Scientist: A binder for the RNase III domain of Bordetella pertussis ribonuclease 3 has to cover hydrophobic helices bordered by both acidic and basic side chains. How does a 67-residue minibinder meet such mixed chemistry?

The target sequence is LATLETRLDHRFGDKALLEQALTHRSHGARHNERLEFLGDSVLNFVVAAMLFERYGKLDEGDLSRLRANLVKQASLADIAQRLDLSQYLRLGEGELKSGGFRRPSILADTVEALFGAVFLDAG

The starting binder is MSEFVRRFGSRGSRTVLRIWERLNLEHAPELEEQIDEQLRAAGYDPDDLPRDMDFREMYEAVDRELR

Folding the sequences together gives this model.
């Protein structure tokens, strides 16, 4: 996990948050879905604020479309690749056997959960 | 300090933005071009949409504030 923290450039004070963010529902009860919910909102907020500052002449619809493209599943899965995230996922046996560690939806959800965890831990 | 960074009221939100930006930095030219292509498809000329900061500058501003 220390290598992942280095790639994130964030050292967790509460390591349990990091572990939870990496835990798929299939693995256990302390899974990442609530962190994903939070992280989705936080990431959308910070990207929206960034776009608002950069592109003062764009209307809301265009800003919304840019934000959607920057935070869509494919973009988040690319971030998961940059983090080498697959090795850190905690999956249940069935998901592991079906290749869940490579599934873009699981990887993207985990990235959102990581941002939710960072938000709580840094805050 | 950049006015952009001041708009983020929590350390948590600033930290998330810093990390998101850093993870995109090595691909920043490609990401900037993708944004420009999306803007062109929407009918904008990216050269007529001034940007105060690129991704590296935004990352450095946020990183400096969090140090």
């Amino acid at each position: 996990l220390a290598t992942l923290e280095t790639r994130l450039d964030h050292r967790f004070g509460d390591k349990a948050l990091l572990e939870q963010a990496l835990t798929h529902r299939s693995h256990g009860a302390r899974h990442n879905e609530r962190l994903e919910f939070l992280g989705d909102s936080v990431l959308n907020f910070v990207v929206a604020a960034m776009l608002f500052e950069r592109y003062g002449k764009l209307d809301e619809g265009d800003l919304s479309r840019l934000r959607a493209n920057l935070v869509k599943q494919a973009s988040l899965a690319d971030i998961a690749q940059r983090l080498d995230l697959s090795q850190y996922l905690r999956l249940g046996e069935g998901e592991l056997k079906s290749g869940g560690f490579r599934r873009p939806s699981i990887l993207a959800d985990t990235v959102e959960a990581l941002f939710g965890a960072v938000f709580l831990d840094a805050g | 300090m950049s006015e952009f960074v001041r708009r983020f009221g929590s350390r948590g939100s600033r930290t998330v933005l810093r990390i998101w930006e850093r993870l995109n930095l090595e691909h920043a030219p490609e990401l900037e071009e993708q944004i420009d292509e999306q803007l062109r498809a929407a009918g904008y000329d990216p050269d007529d949409l001034p940007r105060d900061m690129d991704f590296r500058e935004m990352y450095e501003a946020v990183d400096r504030e969090l140090r």

Colleague: We can compare each design with the template, meaning the best design so far. All structures and outcomes here are computed, and none has experimental support.

Scientist: What happens on changing binder phenylalanine 8 to leucine, in the first helix?

Colleague: The design ranks higher and becomes the template. Phenylalanine lies against target Phe45, Val46 and Ala49, while leucine keeps only Val46. Binder Phe4 now reaches target Ala49, so the smaller side chain may let its neighbour settle in.

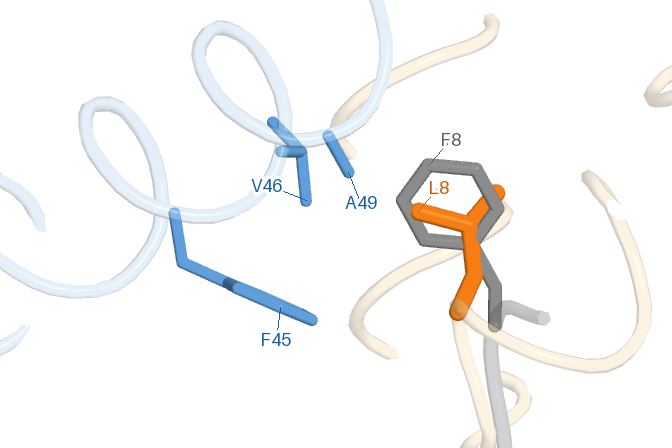
Binder phenylalanine 8 to leucine, with the old side chain gray, the new one orange, and target Phe45, Val46 and Ala49 blue. These views use one predicted model apiece and draw its polar contacts as dashes; a bond that most other predictions lack is treated as absent in the text.

Scientist: And tryptophan 20 to methionine with arginine 22 to tyrosine, in the binder's second helix?

Colleague: Predicted binding is greatly reduced. The tryptophan nestles among target Leu43, Val47, Met50, Leu70 and Phe115, and the arginine touches target Asp9 and hydrogen bonds to the backbone of target Arg7. The altered binder cannot be placed reliably, so its contacts are unknown, and either replacement could be responsible.

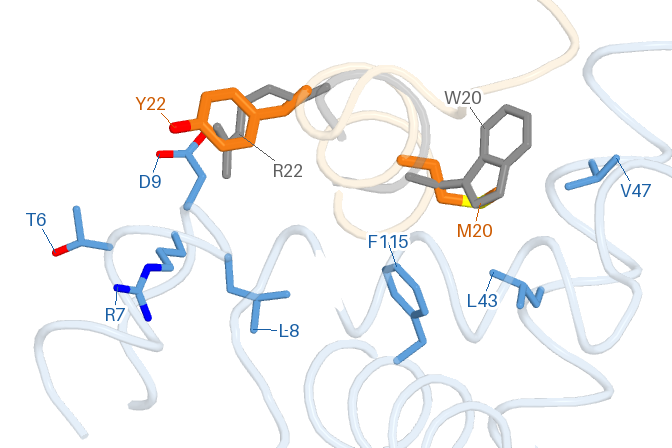
Binder tryptophan 20 to methionine and arginine 22 to tyrosine, with target residues including Arg7, Asp9, Leu43, Val47 and Phe115.

Scientist: What about binder leucine 23 to valine in that helix, with tyrosine 44 to phenylalanine in a loop?

Colleague: The pair is predicted to be tolerated, and the template stays. Valine keeps target Leu83 and meets target Ile79 and Arg82, but the backbone hydrogen bond to that arginine goes. Phenylalanine still touches target Leu58 and Asp62, without the hydroxyl that bonds to the aspartate. Gains and losses may cancel.

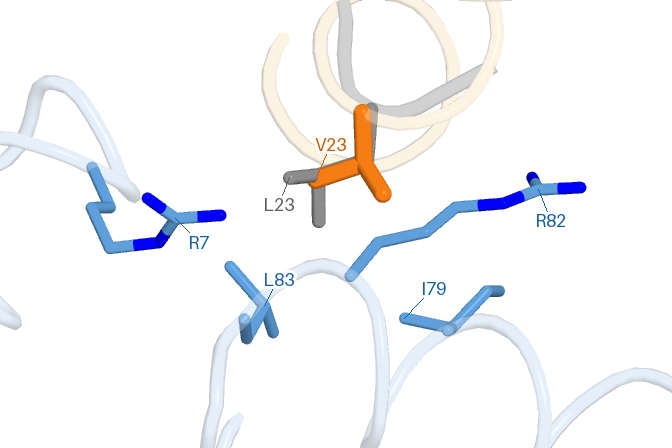
Binder leucine 23 to valine, with target Arg7, Ile79, Arg82 and Leu83.

Scientist: How about binder aspartate 54 to threonine in a loop, with methionine 58 to phenylalanine in the fourth helix?

Colleague: Predicted binding is essentially unchanged, so neither is kept. Both loop residues only graze target Arg54. The phenylalanine retains methionine's contacts with target Met50 and Glu53 and adds target Arg54, with no evident benefit to the pair.

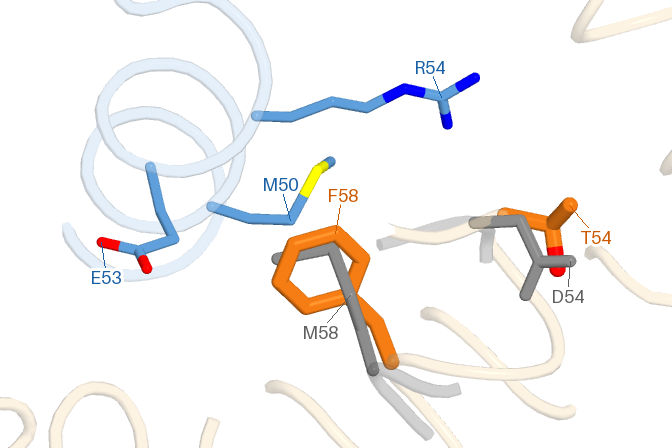
Binder methionine 58 to phenylalanine and aspartate 54 to threonine, with target Met50, Glu53 and Arg54.

Scientist: Back in the binder's first helix, what does phenylalanine 4 to aspartate do?

Colleague: It is predicted to destabilize the complex. The ring covers target Ala49, Met50 and Glu53, whereas aspartate finds no lasting contact, and binder Arg7 loses its salt bridge to target Glu53. A short acid probably suits neither the nonpolar patch nor the nearby glutamate.

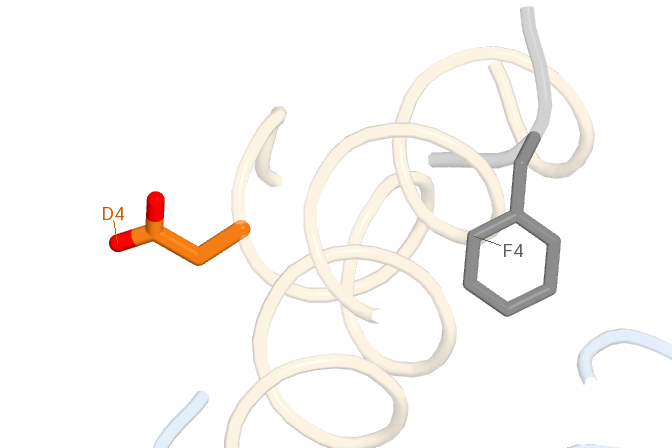
Binder phenylalanine 4 to aspartate, with the old binder laid onto the new pose and no target residue close enough to draw.

Scientist: And histidine 27 to arginine with aspartate 52 to arginine, both in binder loops?

Colleague: This design is predicted to bind better and takes over as the template. Binder Arg27 stays against target Arg82, as histidine does, and despite that like charge adds a salt bridge to target Asp78. Binder Arg52 forms a salt bridge with target Glu53, where the aspartate puts two negative charges together. Charge pairing plausibly helps, though the two contributions cannot be separated.

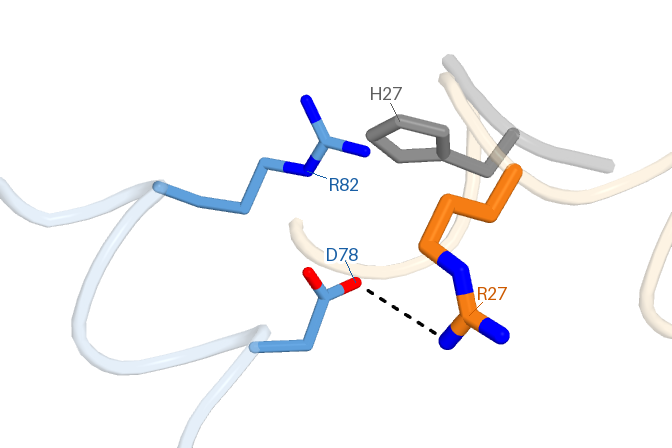
Binder histidine 27 to arginine, with target Asp78 and Arg82.

Scientist: What follows from binder leucine 39 to glutamate, in the third helix, with arginine 52 to glycine?

Colleague: The design ranks far lower. Leucine touches target Tyr55 and Leu58, and glutamate keeps only the latter. Glycine gives up the bridge to target Glu53, though its backbone bonds to target Arg54. Binder Gln38 and Tyr44 also lose hydrogen bonds. The cost could come from charge on a hydrophobic patch, the missing bridge, or both.

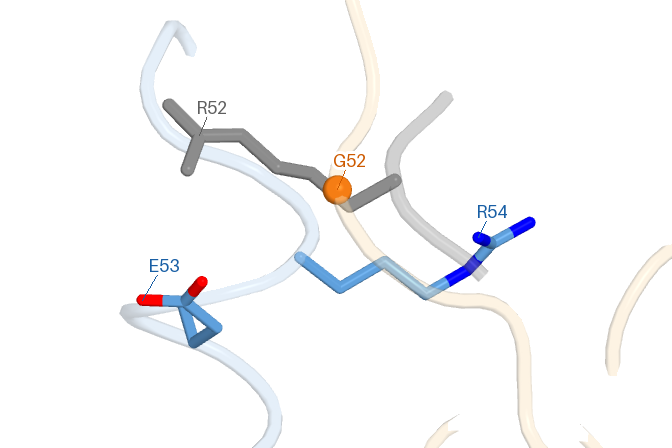
Binder arginine 52 to glycine, with target Glu53 and Arg54.

Scientist: What about leucine 49 to phenylalanine, in a binder loop?

Colleague: That replacement is predicted to be damaging. The ring keeps leucine's contacts with target Tyr55 and Leu58 and adds target Lys57, but binder Leu39, Pro50 and Arg52 all lose packing. The extra bulk may displace its neighbours.

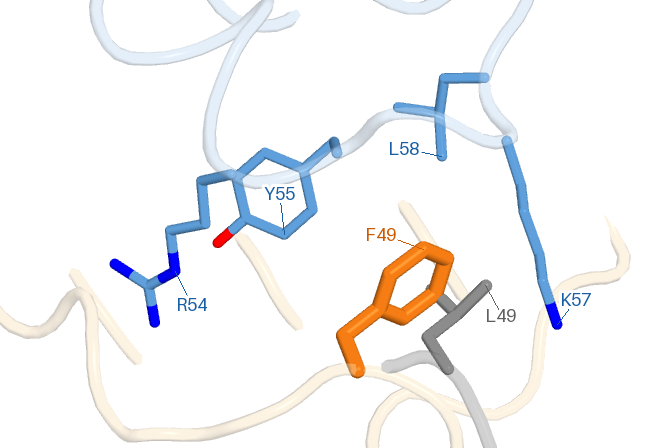
Binder leucine 49 to phenylalanine, with target Arg54, Tyr55, Lys57 and Leu58.

Scientist: And isoleucine 19 to arginine, in the binder's second helix?

Colleague: It is predicted to bind much worse. Isoleucine sits among target Leu8, Phe115 and Val118. Arginine instead lies against target Asp9 and bonds to its backbone. Binder Arg18 and Arg22 gain salt bridges to that aspartate, but these apparently cannot repay the lost hydrophobic packing.

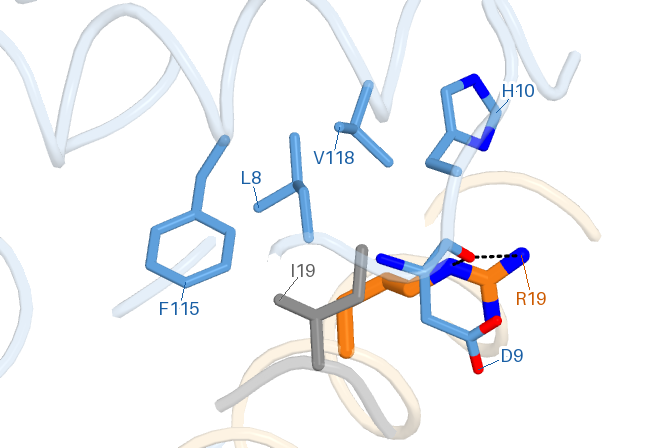
Binder isoleucine 19 to arginine, with target Leu8, Asp9, His10, Phe115 and Val118.

Scientist: Along the same helix, what does glutamate 21 to leucine do?

Colleague: Predicted binding is improved, and this becomes the template. Either side chain only brushes target Met50, so direct contacts do not explain it. Binder Phe55 and Met58 gain contact with target Arg54, which may point to an indirect effect.

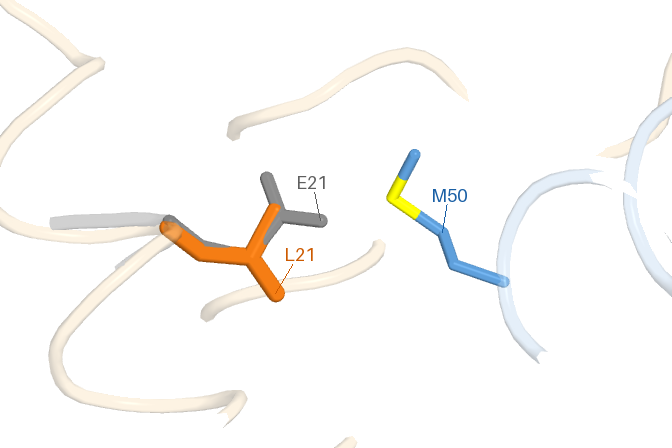
Binder glutamate 21 to leucine, with target Met50.

Scientist: How about arginine 11 to alanine with tryptophan 20 to leucine, also in that helix?

Colleague: Together they are predicted to destabilize the complex severely. Binder position 11 hardly reaches target Ala122 and Gly123 in either form. Leucine holds target Leu43 and Phe115 but loses the tryptophan's reach to target Val47, Met50 and Leu70, probably leaving the pocket underfilled. This pair alone cannot apportion the loss.

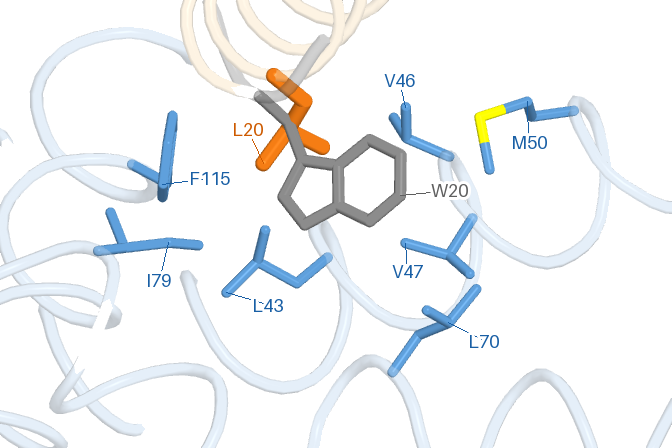
Binder tryptophan 20 to leucine, with target residues including Leu43, Val47, Met50, Leu70 and Phe115.

Scientist: And binder serine 13 to threonine, early in that helix?

Colleague: It ranks lower. Serine skims target Phe45, Val46 and Phe119, while threonine rests against both rings. The added contact does not explain the decline, although a branched side chain may fit this helical position less comfortably.

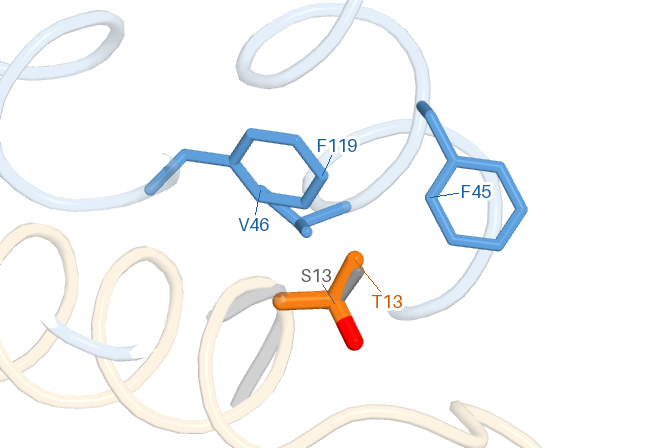
Binder serine 13 to threonine, with target Phe45, Val46 and Phe119.

Scientist: What about binder isoleucine 19 to valine?

Colleague: Valine is predicted to be tolerated, but is not carried forward. It keeps target Leu8 and Phe115 and gives up target Val118. Set beside the arginine result, this suggests that hydrophobic character matters more here than exact size.

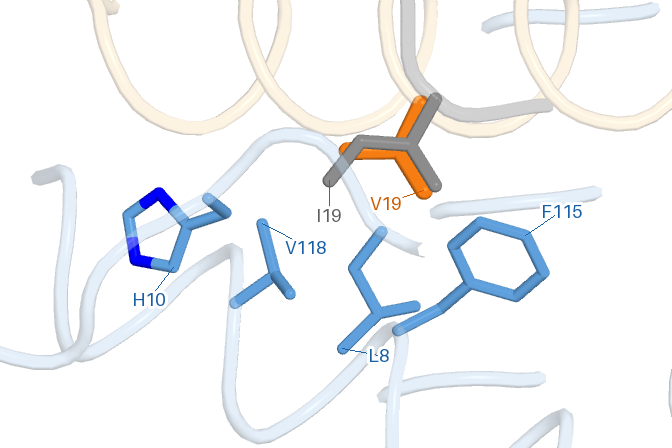
Binder isoleucine 19 to valine, with target Leu8, His10, Phe115 and Val118.

Scientist: And binder aspartate 54 to threonine by itself?

Colleague: Predicted binding is about the same, and the template stands. Both residues have only marginal contact with target Arg54, consistent with a peripheral loop position.

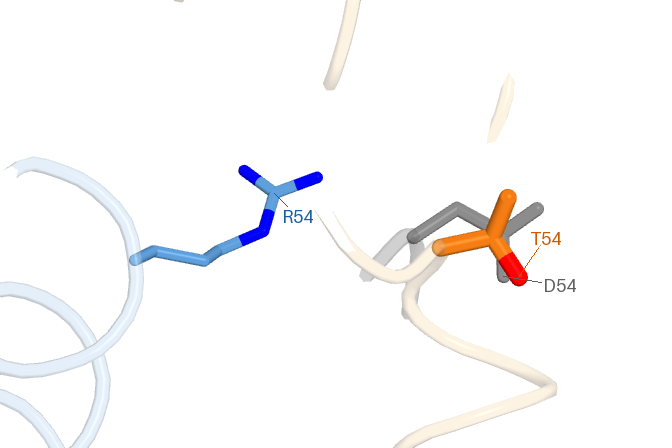
Binder aspartate 54 to threonine, with target Arg54.

Scientist: What does binder tryptophan 20 to leucine do alone?

Colleague: It is predicted to bind worse. Contacts with target Val47, Met50 and Leu70 again disappear, which supports the need for a broad ring. The drop is larger when binder Arg11 also becomes alanine, so that arginine may contribute something its contacts do not reveal.

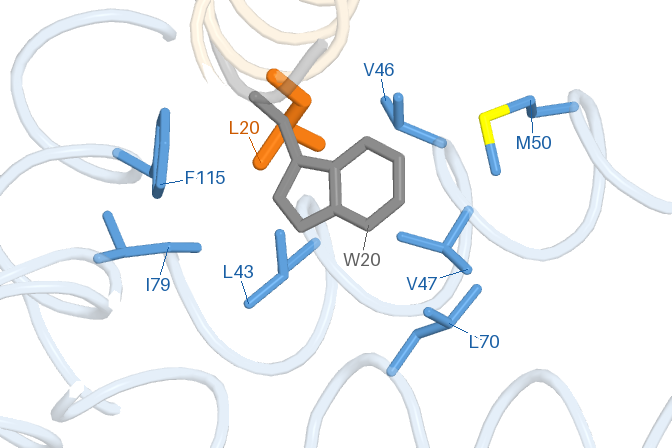
Binder tryptophan 20 to leucine, with target Leu43, Val46, Val47, Met50, Leu70, Ile79 and Phe115.

Scientist: How about binder leucine 49 to lysine?

Colleague: Predicted binding is reduced. Leucine lies against target Tyr55 and Leu58, whereas lysine scarcely reaches the tyrosine. Its charged tip probably prefers water to this nonpolar patch.

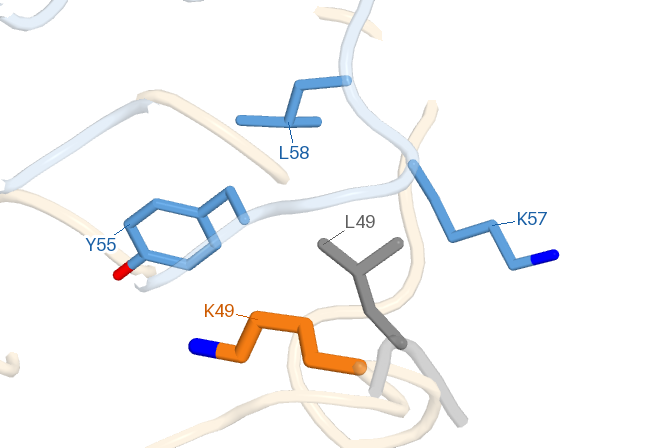
Binder leucine 49 to lysine, with target Tyr55, Lys57 and Leu58.

Scientist: And tyrosine 44 to phenylalanine with arginine 51 to aspartate, both binder loop positions?

Colleague: The pair is predicted to be advantageous, and both are kept. Phenylalanine retains target Leu58 but lets go of target Asp62. Aspartate loses target Tyr55 and stays against target Arg54, no longer opposing it with a positive charge. Relief of that repulsion is a plausible cause, but neither replacement appears alone.

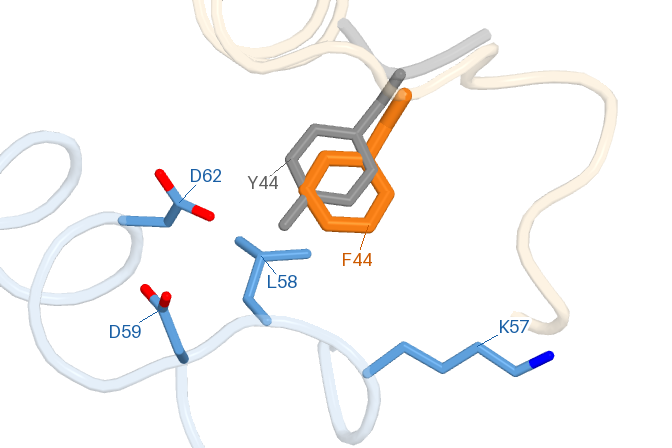
Binder tyrosine 44 to phenylalanine, with target Lys57, Leu58, Asp59 and Asp62.

Scientist: Which design ranks highest overall?

Colleague: The binder carrying Leu8, Leu21, Arg27, Phe44, Asp51 and Arg52. It ranks far higher than the start, and its interface is predicted with confidence.

Its sequence is MSEFVRRLGSRGSRTVLRIWLRLNLERAPELEEQIDEQLRAAGFDPDDLPDRMDFREMYEAVDRELR

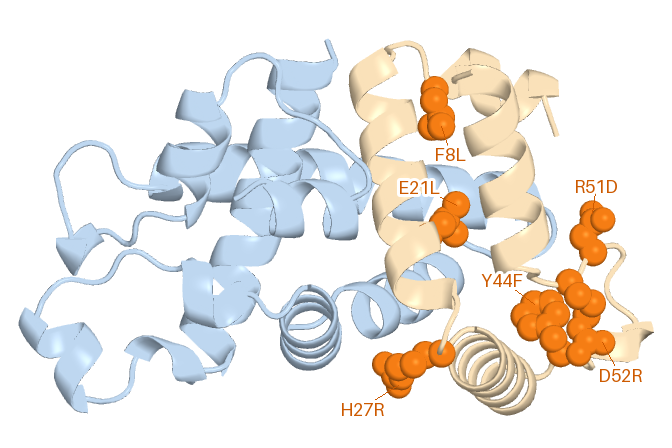
The whole final complex, with the target pale blue, the binder pale orange, and side chains that differ from the start as orange spheres.

Scientist: So what does this target want from a binder?

Colleague: The predictions favor a hydrophobic centre with well-fitted side chains. That means a broad ring at binder position 20, reaching target Val47, Met50 and Leu70, and isoleucine or valine at binder position 19, against target Leu8 and Phe115. Binder Phe4 covers target Ala49 and Met50, while binder Leu39 and Leu49 meet the patch around target Tyr55.

At the rim, they favor complementary charge, with binder Arg27 near target Asp78 and binder Asp51 near target Arg54, although that evidence comes from paired replacements. Binder Arg52 is retained too, but its bridge to target Glu53 is absent from the final model. Leucine is preferred to glutamate at binder position 21, for unclear reasons.

They disfavor the charged replacements at binder positions 4, 19 and 49, and possibly 39, as well as shrinking Trp20. Extra bulk also calls for caution: at binder positions 8, 13 and 49, the larger side chain touches more of the target and still ranks lower.